# Residue replacements in a minibinder against a Muribaculaceae esterase

The target was an esterase from Muribaculaceae.

Target sequence: MNIIYLHGLASSGQSNTAKKLRELLPDDNVVTPDIPVCPIEALQLLLSLAGEYRTDDTIVVGTSMGAMYACQMKGYRRILVNPAFHVSGLLKENKGKQLQFFSKREDGHESFEVTESLIREFEEMEANLFYVDDMNPEGVIGLFGGADEVCDCRDEYREHYSYWSTFPGGHRLNEDVIKNIIIPVINWMRRLDHTSGRIFPLGSIHL

Starting binder sequence: MVKFIFTEKQVEFFIESVDTLVEYNLAPLFKDQKKFGTAKKLYQKLDGESPIKNFTEDEVKVLIEAIKYYIRINQ

This is the structural model for those sequences.
Amino acid sequence: MNIIYLHGLASSGQSNTAKKLRELLPDDNVVTPDIPVCPIEALQLLLSLAGEYRTDDTIVVGTSMGAMYACQMKGYRRILVNPAFHVSGLLKENKGKQLQFFSKREDGHESFEVTESLIREFEEMEANLFYVDDMNPEGVIGLFGGADEVCDCRDEYREHYSYWSTFPGGHRLNEDVIKNIIIPVINWMRRLDHTSGRIFPLGSIHL
Amino acid sequence: MVKFIFTEKQVEFFIESVDTLVEYNLAPLFKDQKKFGTAKKLYQKLDGESPIKNFTEDEVKVLIEAIKYYIRINQ
Repeated sequence: MNIIYLHGLASSGQSNTAKKLRELLPDDNVVTPDIPVCPIEALQLLLSLAGEYRTDDTIVVGTSMGAMYACQMKGYRRILVNPAFHVSGLLKENKGKQLQFFSKREDGHESFEVTESLIREFEEMEANLFYVDDMNPEGVIGLFGGADEVCDCRDEYREHYSYWSTFPGGHRLNEDVIKNIIIPVINWMRRLDHTSGRIFPLGSIHL
Repeated sequence: MVKFIFTEKQVEFFIESVDTLVEYNLAPLFKDQKKFGTAKKLYQKLDGESPIKNFTEDEVKVLIEAIKYYIRINQ
């Protein structure tokens, strides 16, 4: 299958998480693009991905900011890990700064500027995030770290989606979480009827 | 400068610890760009091929913080 991984703010498709996901899914086409910092360009990336990868052969995995972008890929099966629906709040606290990327970017840029325009673009996108009803809300699962004080979007997620679960150990996608949490959930979602009588790998799924 | 020789397993643990610190503390690290840059340089040295690791005092402090954070959240 195609597995699209959408990374968080200041990260990249060359992150340790992206590398581990490829290593642990050798039989899948794991696609890990660099997400443009500007929302308009990022949405153009999402449209390009939707034009290339069919919904019936694709699972999207997003973390934090990447989960916010993943939720906009209406109709796909999607795993939203600790979604961050209000990235603009973090950016406002750093207005005017040059913030570094932690992970290597394919374009070689090592930083980005937090402009008023950037903040406004995130605000406008975030305000319209759920304006259009999801075409496949039953194909979405939210995964929330049990100690995630940074991402406070569980209640907002549950206003739009029914399936969610928690996992131990904070807001992180290390090798253990990928191997023992993400990959089992991916495998459960590979079938289009994945909710029908099948045992959820993380214990109870919440409705 | 402090010089260390680590096993590959030890280096992988340190990489995972630093990566975890940055991922879960992005907001405070964005406000402290000097510390963010120290973590980034530390990560690049850990990810390098040399078994001999030369850390600044600030990089050692960040590594220790990262290890403590990683252990705490994986309890």

All structures here were computed models, and all binding outcomes were predictions drawn from them rather than measurements.

## E16H, T20Y, F30W and Q33Y

The thing to know about E16H, T20Y, F30W and Q33Y is that together they weakened the predicted interaction with the target. In the starting binder's first helix, E16 rested against target N174, T20 against target R172, and F30 among target L9, A10, L90 and L99. In helix 2, binder Q33 hydrogen-bonded to target Q100.

The variant could not be placed reliably on the target, so its new contacts were unknown. Bulkier rings may have crowded the interface, although no single replacement could be blamed. The starting sequence remained the working design, on which the next variant was built.

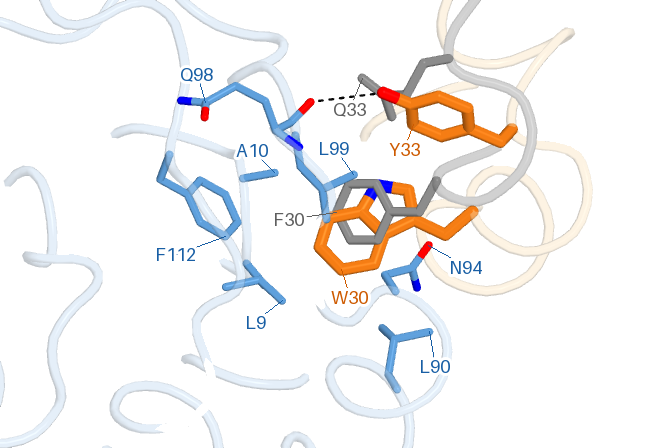
F30W and Q33Y near target L9, A10, L90 and L99, with old side chains in gray, new ones in orange and target residues in blue. Only one of the repeated predictions is pictured each time, with dashes for its possible hydrogen bonds; the text follows the consensus of the predictions, so the two can differ.

## D19Q, F30S, F36M and I73V

The modeled grip of the variant with D19Q, F30S, F36M and I73V loosened. Binder F30 had occupied a nonpolar patch, and F36 in helix 2 had lain against target Q100 and F102. Binder D19 in helix 1 and I73 in helix 3 had only grazed the target.

No dependable complex emerged. A small, polar serine is a poor partner for leucines, and methionine lacks a flat aromatic face, so losing the phenylalanines was a plausible cause. The replacements were dropped.

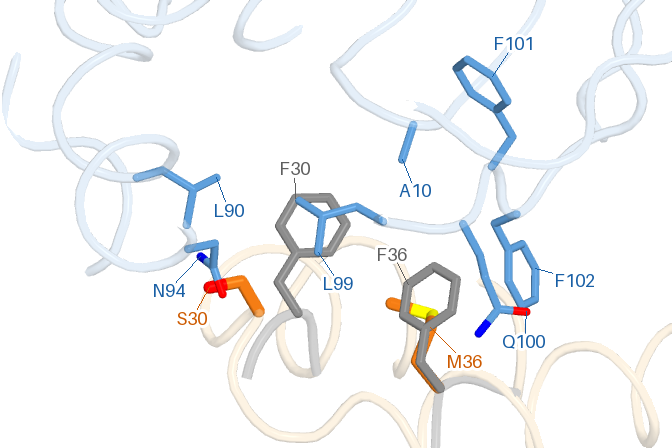
F30S and F36M, overlaid on the earlier design's pose, near target A10, L90, L99, Q100 and F102.

## Q33S and A39W

In comparison to the working design, the binder carrying Q33S and A39W showed a loss of predicted affinity. Both positions lay in helix 2. Binder Q33 had leaned on target L99 and hydrogen-bonded to target Q100 through both backbone and side chain, while binder A39 had just reached target F102.

The variant's binding arrangement was uncertain. Serine may have been too short to reproduce glutamine's side-chain bonds, or tryptophan too large for the space around alanine. Neither was kept.

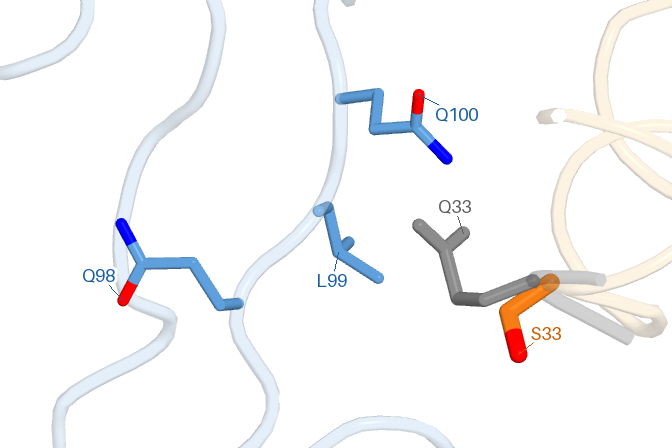
Q33S, overlaid on the earlier design's pose, beside target Q98, L99 and Q100.

## Y24S and F30N

The pairing of Y24S and F30N seemed to hurt predicted binding. Binder Y24, in helix 1, had lain along the target loop of G170, H171 and R172, hydrogen-bonding to the backbone of the latter two.

The model gave no trustworthy position for this variant. Asparagine at binder position 30, like serine before it, probably suited the target's leucines poorly, but that effect could not be separated from shortening Y24. The working design stayed unchanged.

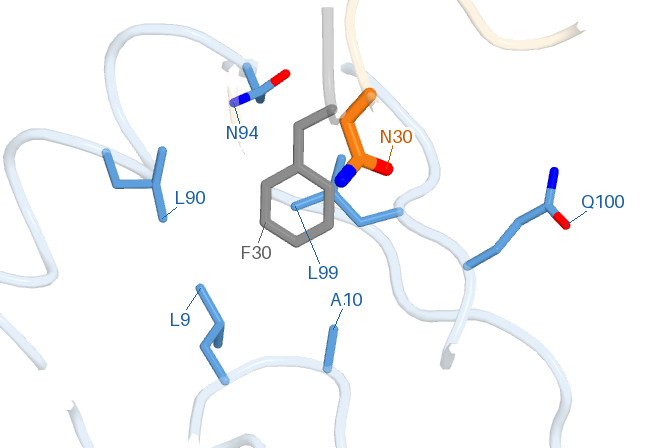
F30N with target L9, A10, L90 and L99.

## V22A, Y24I, K31M and Y70K

It seemed that V22A, Y24I, K31M and Y70K, when placed in the working design, were unfavorable to predicted binding. In helix 1, binder V22 had sat against target F102, and binder K31 had formed a salt bridge with target E93. Binder Y70, in helix 3, had brushed target N174.

The new contacts could not be established. Chemically, alanine offered less nonpolar surface, isoleucine had no side-chain group to hydrogen-bond with the target loop, and methionine had no charge. Any of these could have mattered, and the set was discarded.

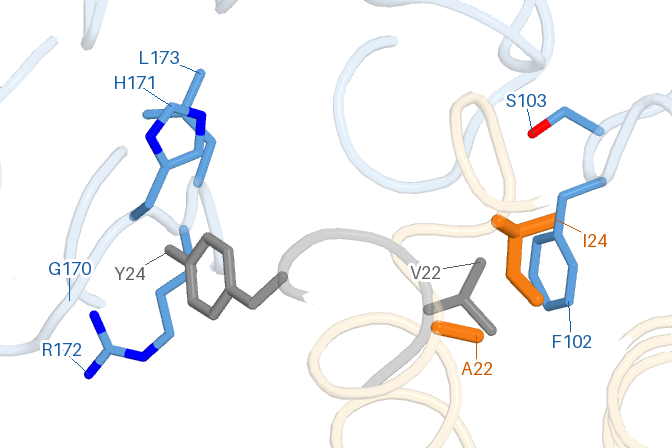
Y24I and V22A, overlaid on the earlier design's pose, near target F102, G170, H171 and R172.

## Q33F and I73L

With Q33F and I73L installed, the design was predicted to be an inferior binder. Binder I73 had made only a glancing contact with target G169, and leucine was a conservative substitute. Phenylalanine at binder position 33, however, could not make glutamine's side-chain hydrogen bonds to target Q100.

That loss was a reasonable suspect, consistent with the earlier variants at this position, though there was no reliable complex to confirm it. Both replacements were set aside.

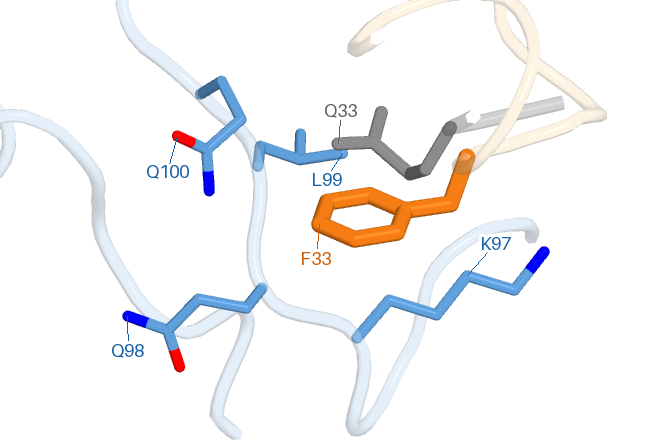
Q33F beside target K97, Q98, L99 and Q100.

## V11T and D19A

The thing to know about V11T and D19A is that the pair weakened the computed interaction. Both sat in helix 1, where V11 had no lasting contact with the target and D19 only skimmed target N16 and F102.

Those sparse contacts did not explain the result, and the variant's own placement was unresolved. It was not carried forward.

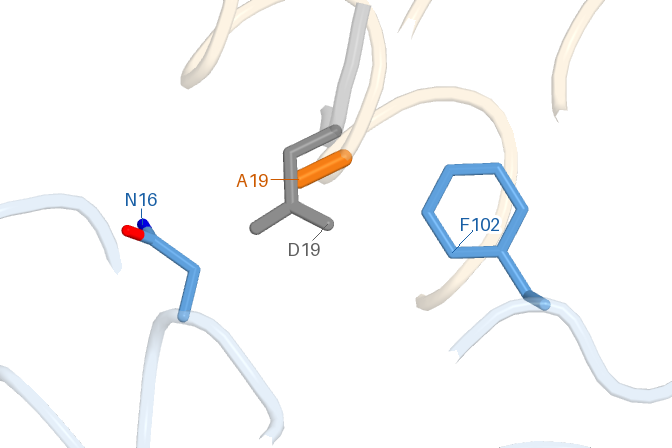
D19A near target N16 and F102.

## Y43M and Y70H

The predicted grip of the Y43M and Y70H variant on the target loosened. Binder Y43, in helix 2, had joined binder V22, F36 and K40 around target F102, whereas binder Y70 had been peripheral.

Removing an aromatic neighbor of target F102 may have weakened that cluster, but the model was too uncertain to show where either new side chain went. The working design kept both tyrosines.

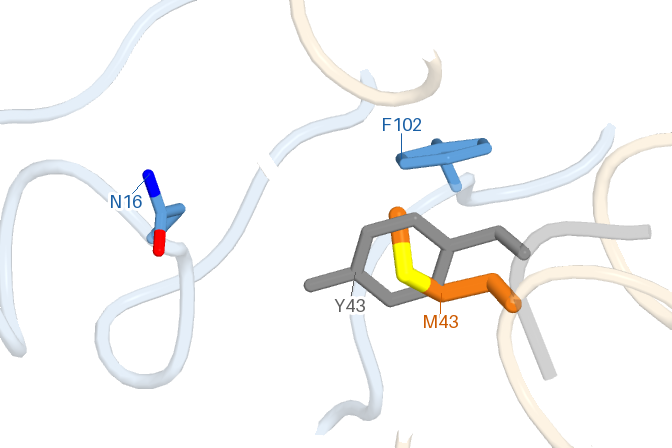
Y43M near target N16 and F102.

## E16D and V18I

In comparison to the working design, the binder carrying E16D and V18I showed essentially no change in predicted affinity. In helix 1, binder E16 had rested on target N174, and binder V18 had lightly touched target F102.

Aspartate preserved the negative charge and isoleucine the branched, nonpolar character, which may explain the tolerance. This variant also lacked a dependable placement, and it was not adopted.

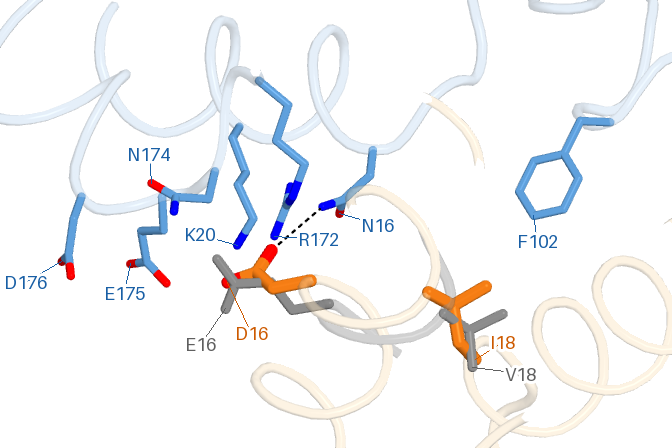
E16D and V18I with target N16, F102, R172 and N174.

## E16A, K31R, F36Y and I73Q

Taken together, E16A, K31R, F36Y and I73Q seemed to hurt binding in the prediction. Alanine removed most of the binder side chain that had met target N174. Arginine kept the charge that had paired with target E93 but changed its shape. Tyrosine added a hydroxyl to the ring beside target Q100 and F102, and glutamine made the position near target G169 polar.

Without a credible model of the new interface, the cause stayed open. The working design was still the starting sequence.

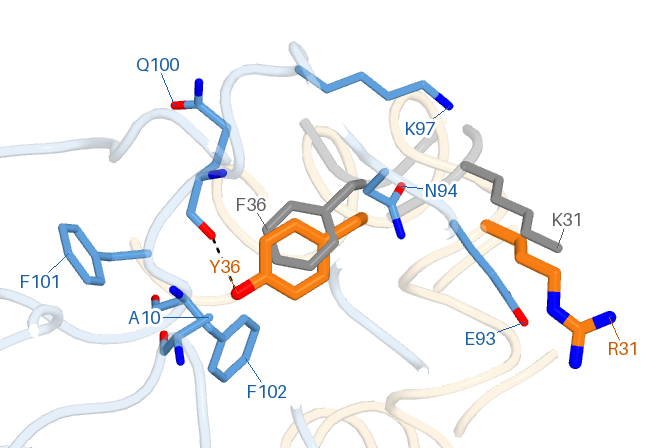
F36Y and K31R with target E93, Q100, F101 and F102.

## Y24D and A27P

It seemed that Y24D and A27P, when placed in the working design, were strongly favorable to predicted binding. Binder D24 gave up the tyrosine's packing against target G170, H171 and R172 but retained hydrogen bonds to the backbone of H171 and R172. Further along helix 1, P27 settled against target L90, which alanine had scarcely reached.

A compact carboxylate accepts hydrogen bonds well from backbone NH groups, so aspartate may have fitted this loop better than the bulky tyrosine. The serine and isoleucine tried earlier lacked that charged group. Proline often disrupts helices, but here its ring offered nonpolar surface to a leucine. The large gain belonged to the pair, since neither was tested alone, and both entered the working design.

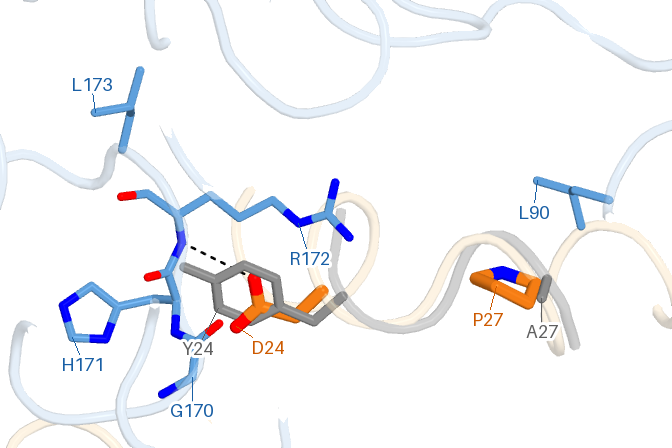
Y24D and A27P with target L90, G170, H171 and R172.

## Q10E, N25H, G37S and F55L

With Q10E, N25H, G37S and F55L installed, the design was expected to be a superior binder. Binder positions 10 and 25 in helix 1, and 55 in strand 2, made no persistent target contact before or after. In helix 2, S37 merely brushed target Q100, as glycine had.

The contacts did not account for the gain. An indirect effect on the binder's shape or charge was possible, such as stiffening helix 2 by removing a flexible glycine. All four replacements were carried forward.

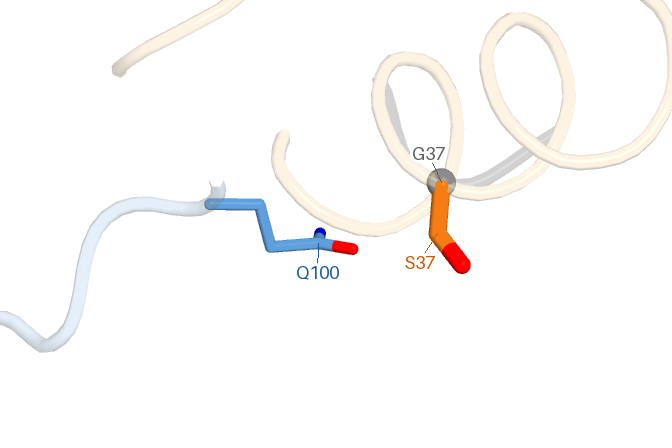
G37S beside target Q100.

## E12F and I15V

The thing to know about E12F and I15V is that they weakened the modeled interaction. In helix 1, binder E12 had no regular partner on the target, whereas F12 lay against target K20 and E175. Binder position 15 stayed in marginal contact with target N16.

Elsewhere, binder D19 gained a salt bridge to target R172, and binder T20 gained packing and a hydrogen bond with the same arginine. However, binder E16 lost its packing against target N174 and E175, as did binder Y43 against target N16. The new ring may have been a poor match for its charged neighbors, or shifted the helix unhelpfully. New contacts alone did not make a better design, and the pair was dropped.

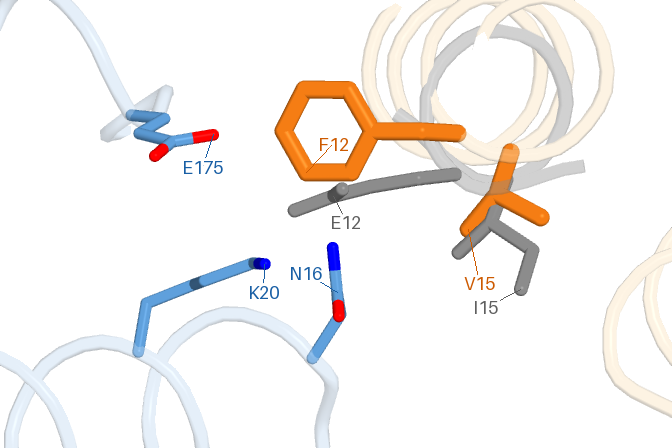
E12F and I15V with target N16, K20 and E175.

## E57D and I73M

The computed grip of the E57D and I73M variant neither tightened nor loosened appreciably. Both positions lay in helix 3. Binder position 57 had no stable target contact with either acid, while the longer M73 rested against target A147 and G169, where isoleucine had only grazed target G169 and G170.

Binder I15 gained contact with target N16, and target R172 gained a salt bridge from binder E16 and packing from binder D19. In exchange, binder E16, D19 and L26 lost packing against target N174, N16 and L9, respectively. These gains and losses may have canceled, and the working design was left as it was.

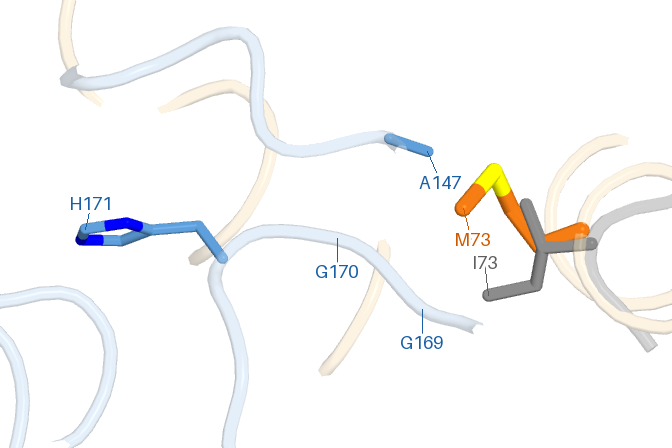
I73M with target A147, G169, G170 and H171.

## P28E and E59Q

In comparison to the working design, the binder carrying P28E and E59Q showed a gain in predicted affinity. Neither position 28 in helix 1 nor position 59 in helix 3 held a steady contact with the target, before or after. Instead, binder D19 and T20 came to rest against target R172, with D19 also forming a salt bridge to it, while binder E16 lost its packing against target E175.

The working design had carried consecutive prolines at 27 and 28, so removing the second may have let helix 1 sit more comfortably. That remained an inference, because E59Q came with it. Nor was the salt bridge a guarantee of improvement, having also appeared in the poorer E12F and I15V variant. P28E and E59Q were both kept.

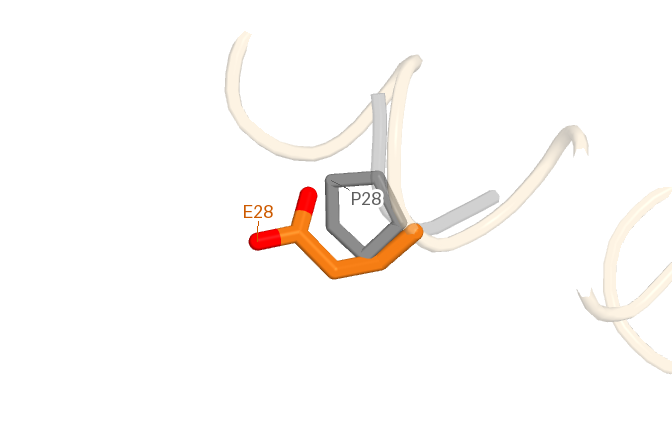
P28E on the binder, with no target residue near enough to be drawn.

## I15Q, V22I, K40R and D47N

The combination of I15Q, V22I, K40R and D47N seemed to hurt predicted binding severely. In helix 2, binder K40 had hydrogen-bonded to the backbone of target F101, lain against target F102 and formed a salt bridge with target E110. Binder D47 had paired with target K19. In helix 1, V22 had also met target F102, while I15 had just skimmed target N16.

The variant had no convincing placement. Asparagine removed the charge needed for the salt bridge to target K19, and the larger isoleucine and arginine may have disturbed the fit around target F102. Their separate effects were unknown, and none of the four was retained.

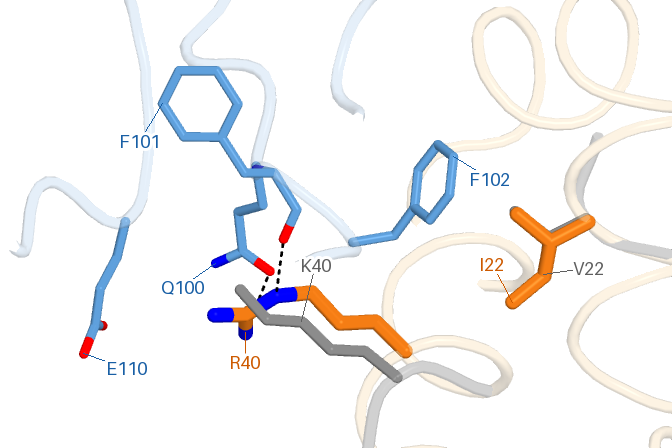
K40R and V22I with target Q100, F101, F102 and E110.

## The resulting design and the target's preferences

The best design carried Q10E, Y24D, N25H, A27P, P28E, G37S, F55L and E59Q. It was predicted to bind far better than the start, with a confidently modeled interface.

Final sequence: MVKFIFTEKEVEFFIESVDTLVEDHLPELFKDQKKFSTAKKLYQKLDGESPIKNLTEDQVKVLIEAIKYYIRINQ

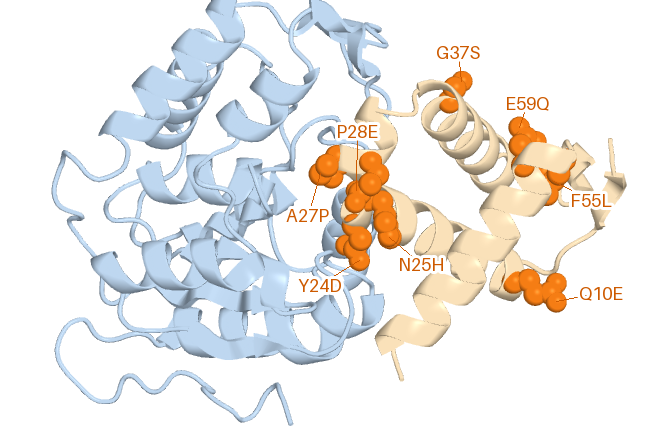
The whole final complex, with the target in pale blue, the binder in pale orange and side chains that differ from the start as orange spheres.

The predictions favored nonpolar cover for two target regions. Binder L26, P27 and F30 covered the patch formed by target L9, A10, L90 and L99. Binder V22, the aromatic F36 and Y43, and the long side chain of K40 surrounded target F102.

Around these regions, they favored matched polar groups. A short acid at binder position 24 hydrogen-bonded to the backbone of target H171 and, in the final complex, also rested against target G170 and H171. Binder Q33 hydrogen-bonded to target Q100, and binder E16 to target N16. The binder's acidic D19 and E23 paired with target R172, and D47 with target K19, while its lysines at 31 and 40 paired with target E93 and E110.

Because replacements always came in groups, the cautions applied to combinations. The predictions disfavored sets that replaced binder F30 or Q33, altered the side chains clustered around target F102, or removed salt-bridging charges. They favored preserving that framework, with D24 and P27 together in helix 1, and left room for further gains at positions outside the direct interface.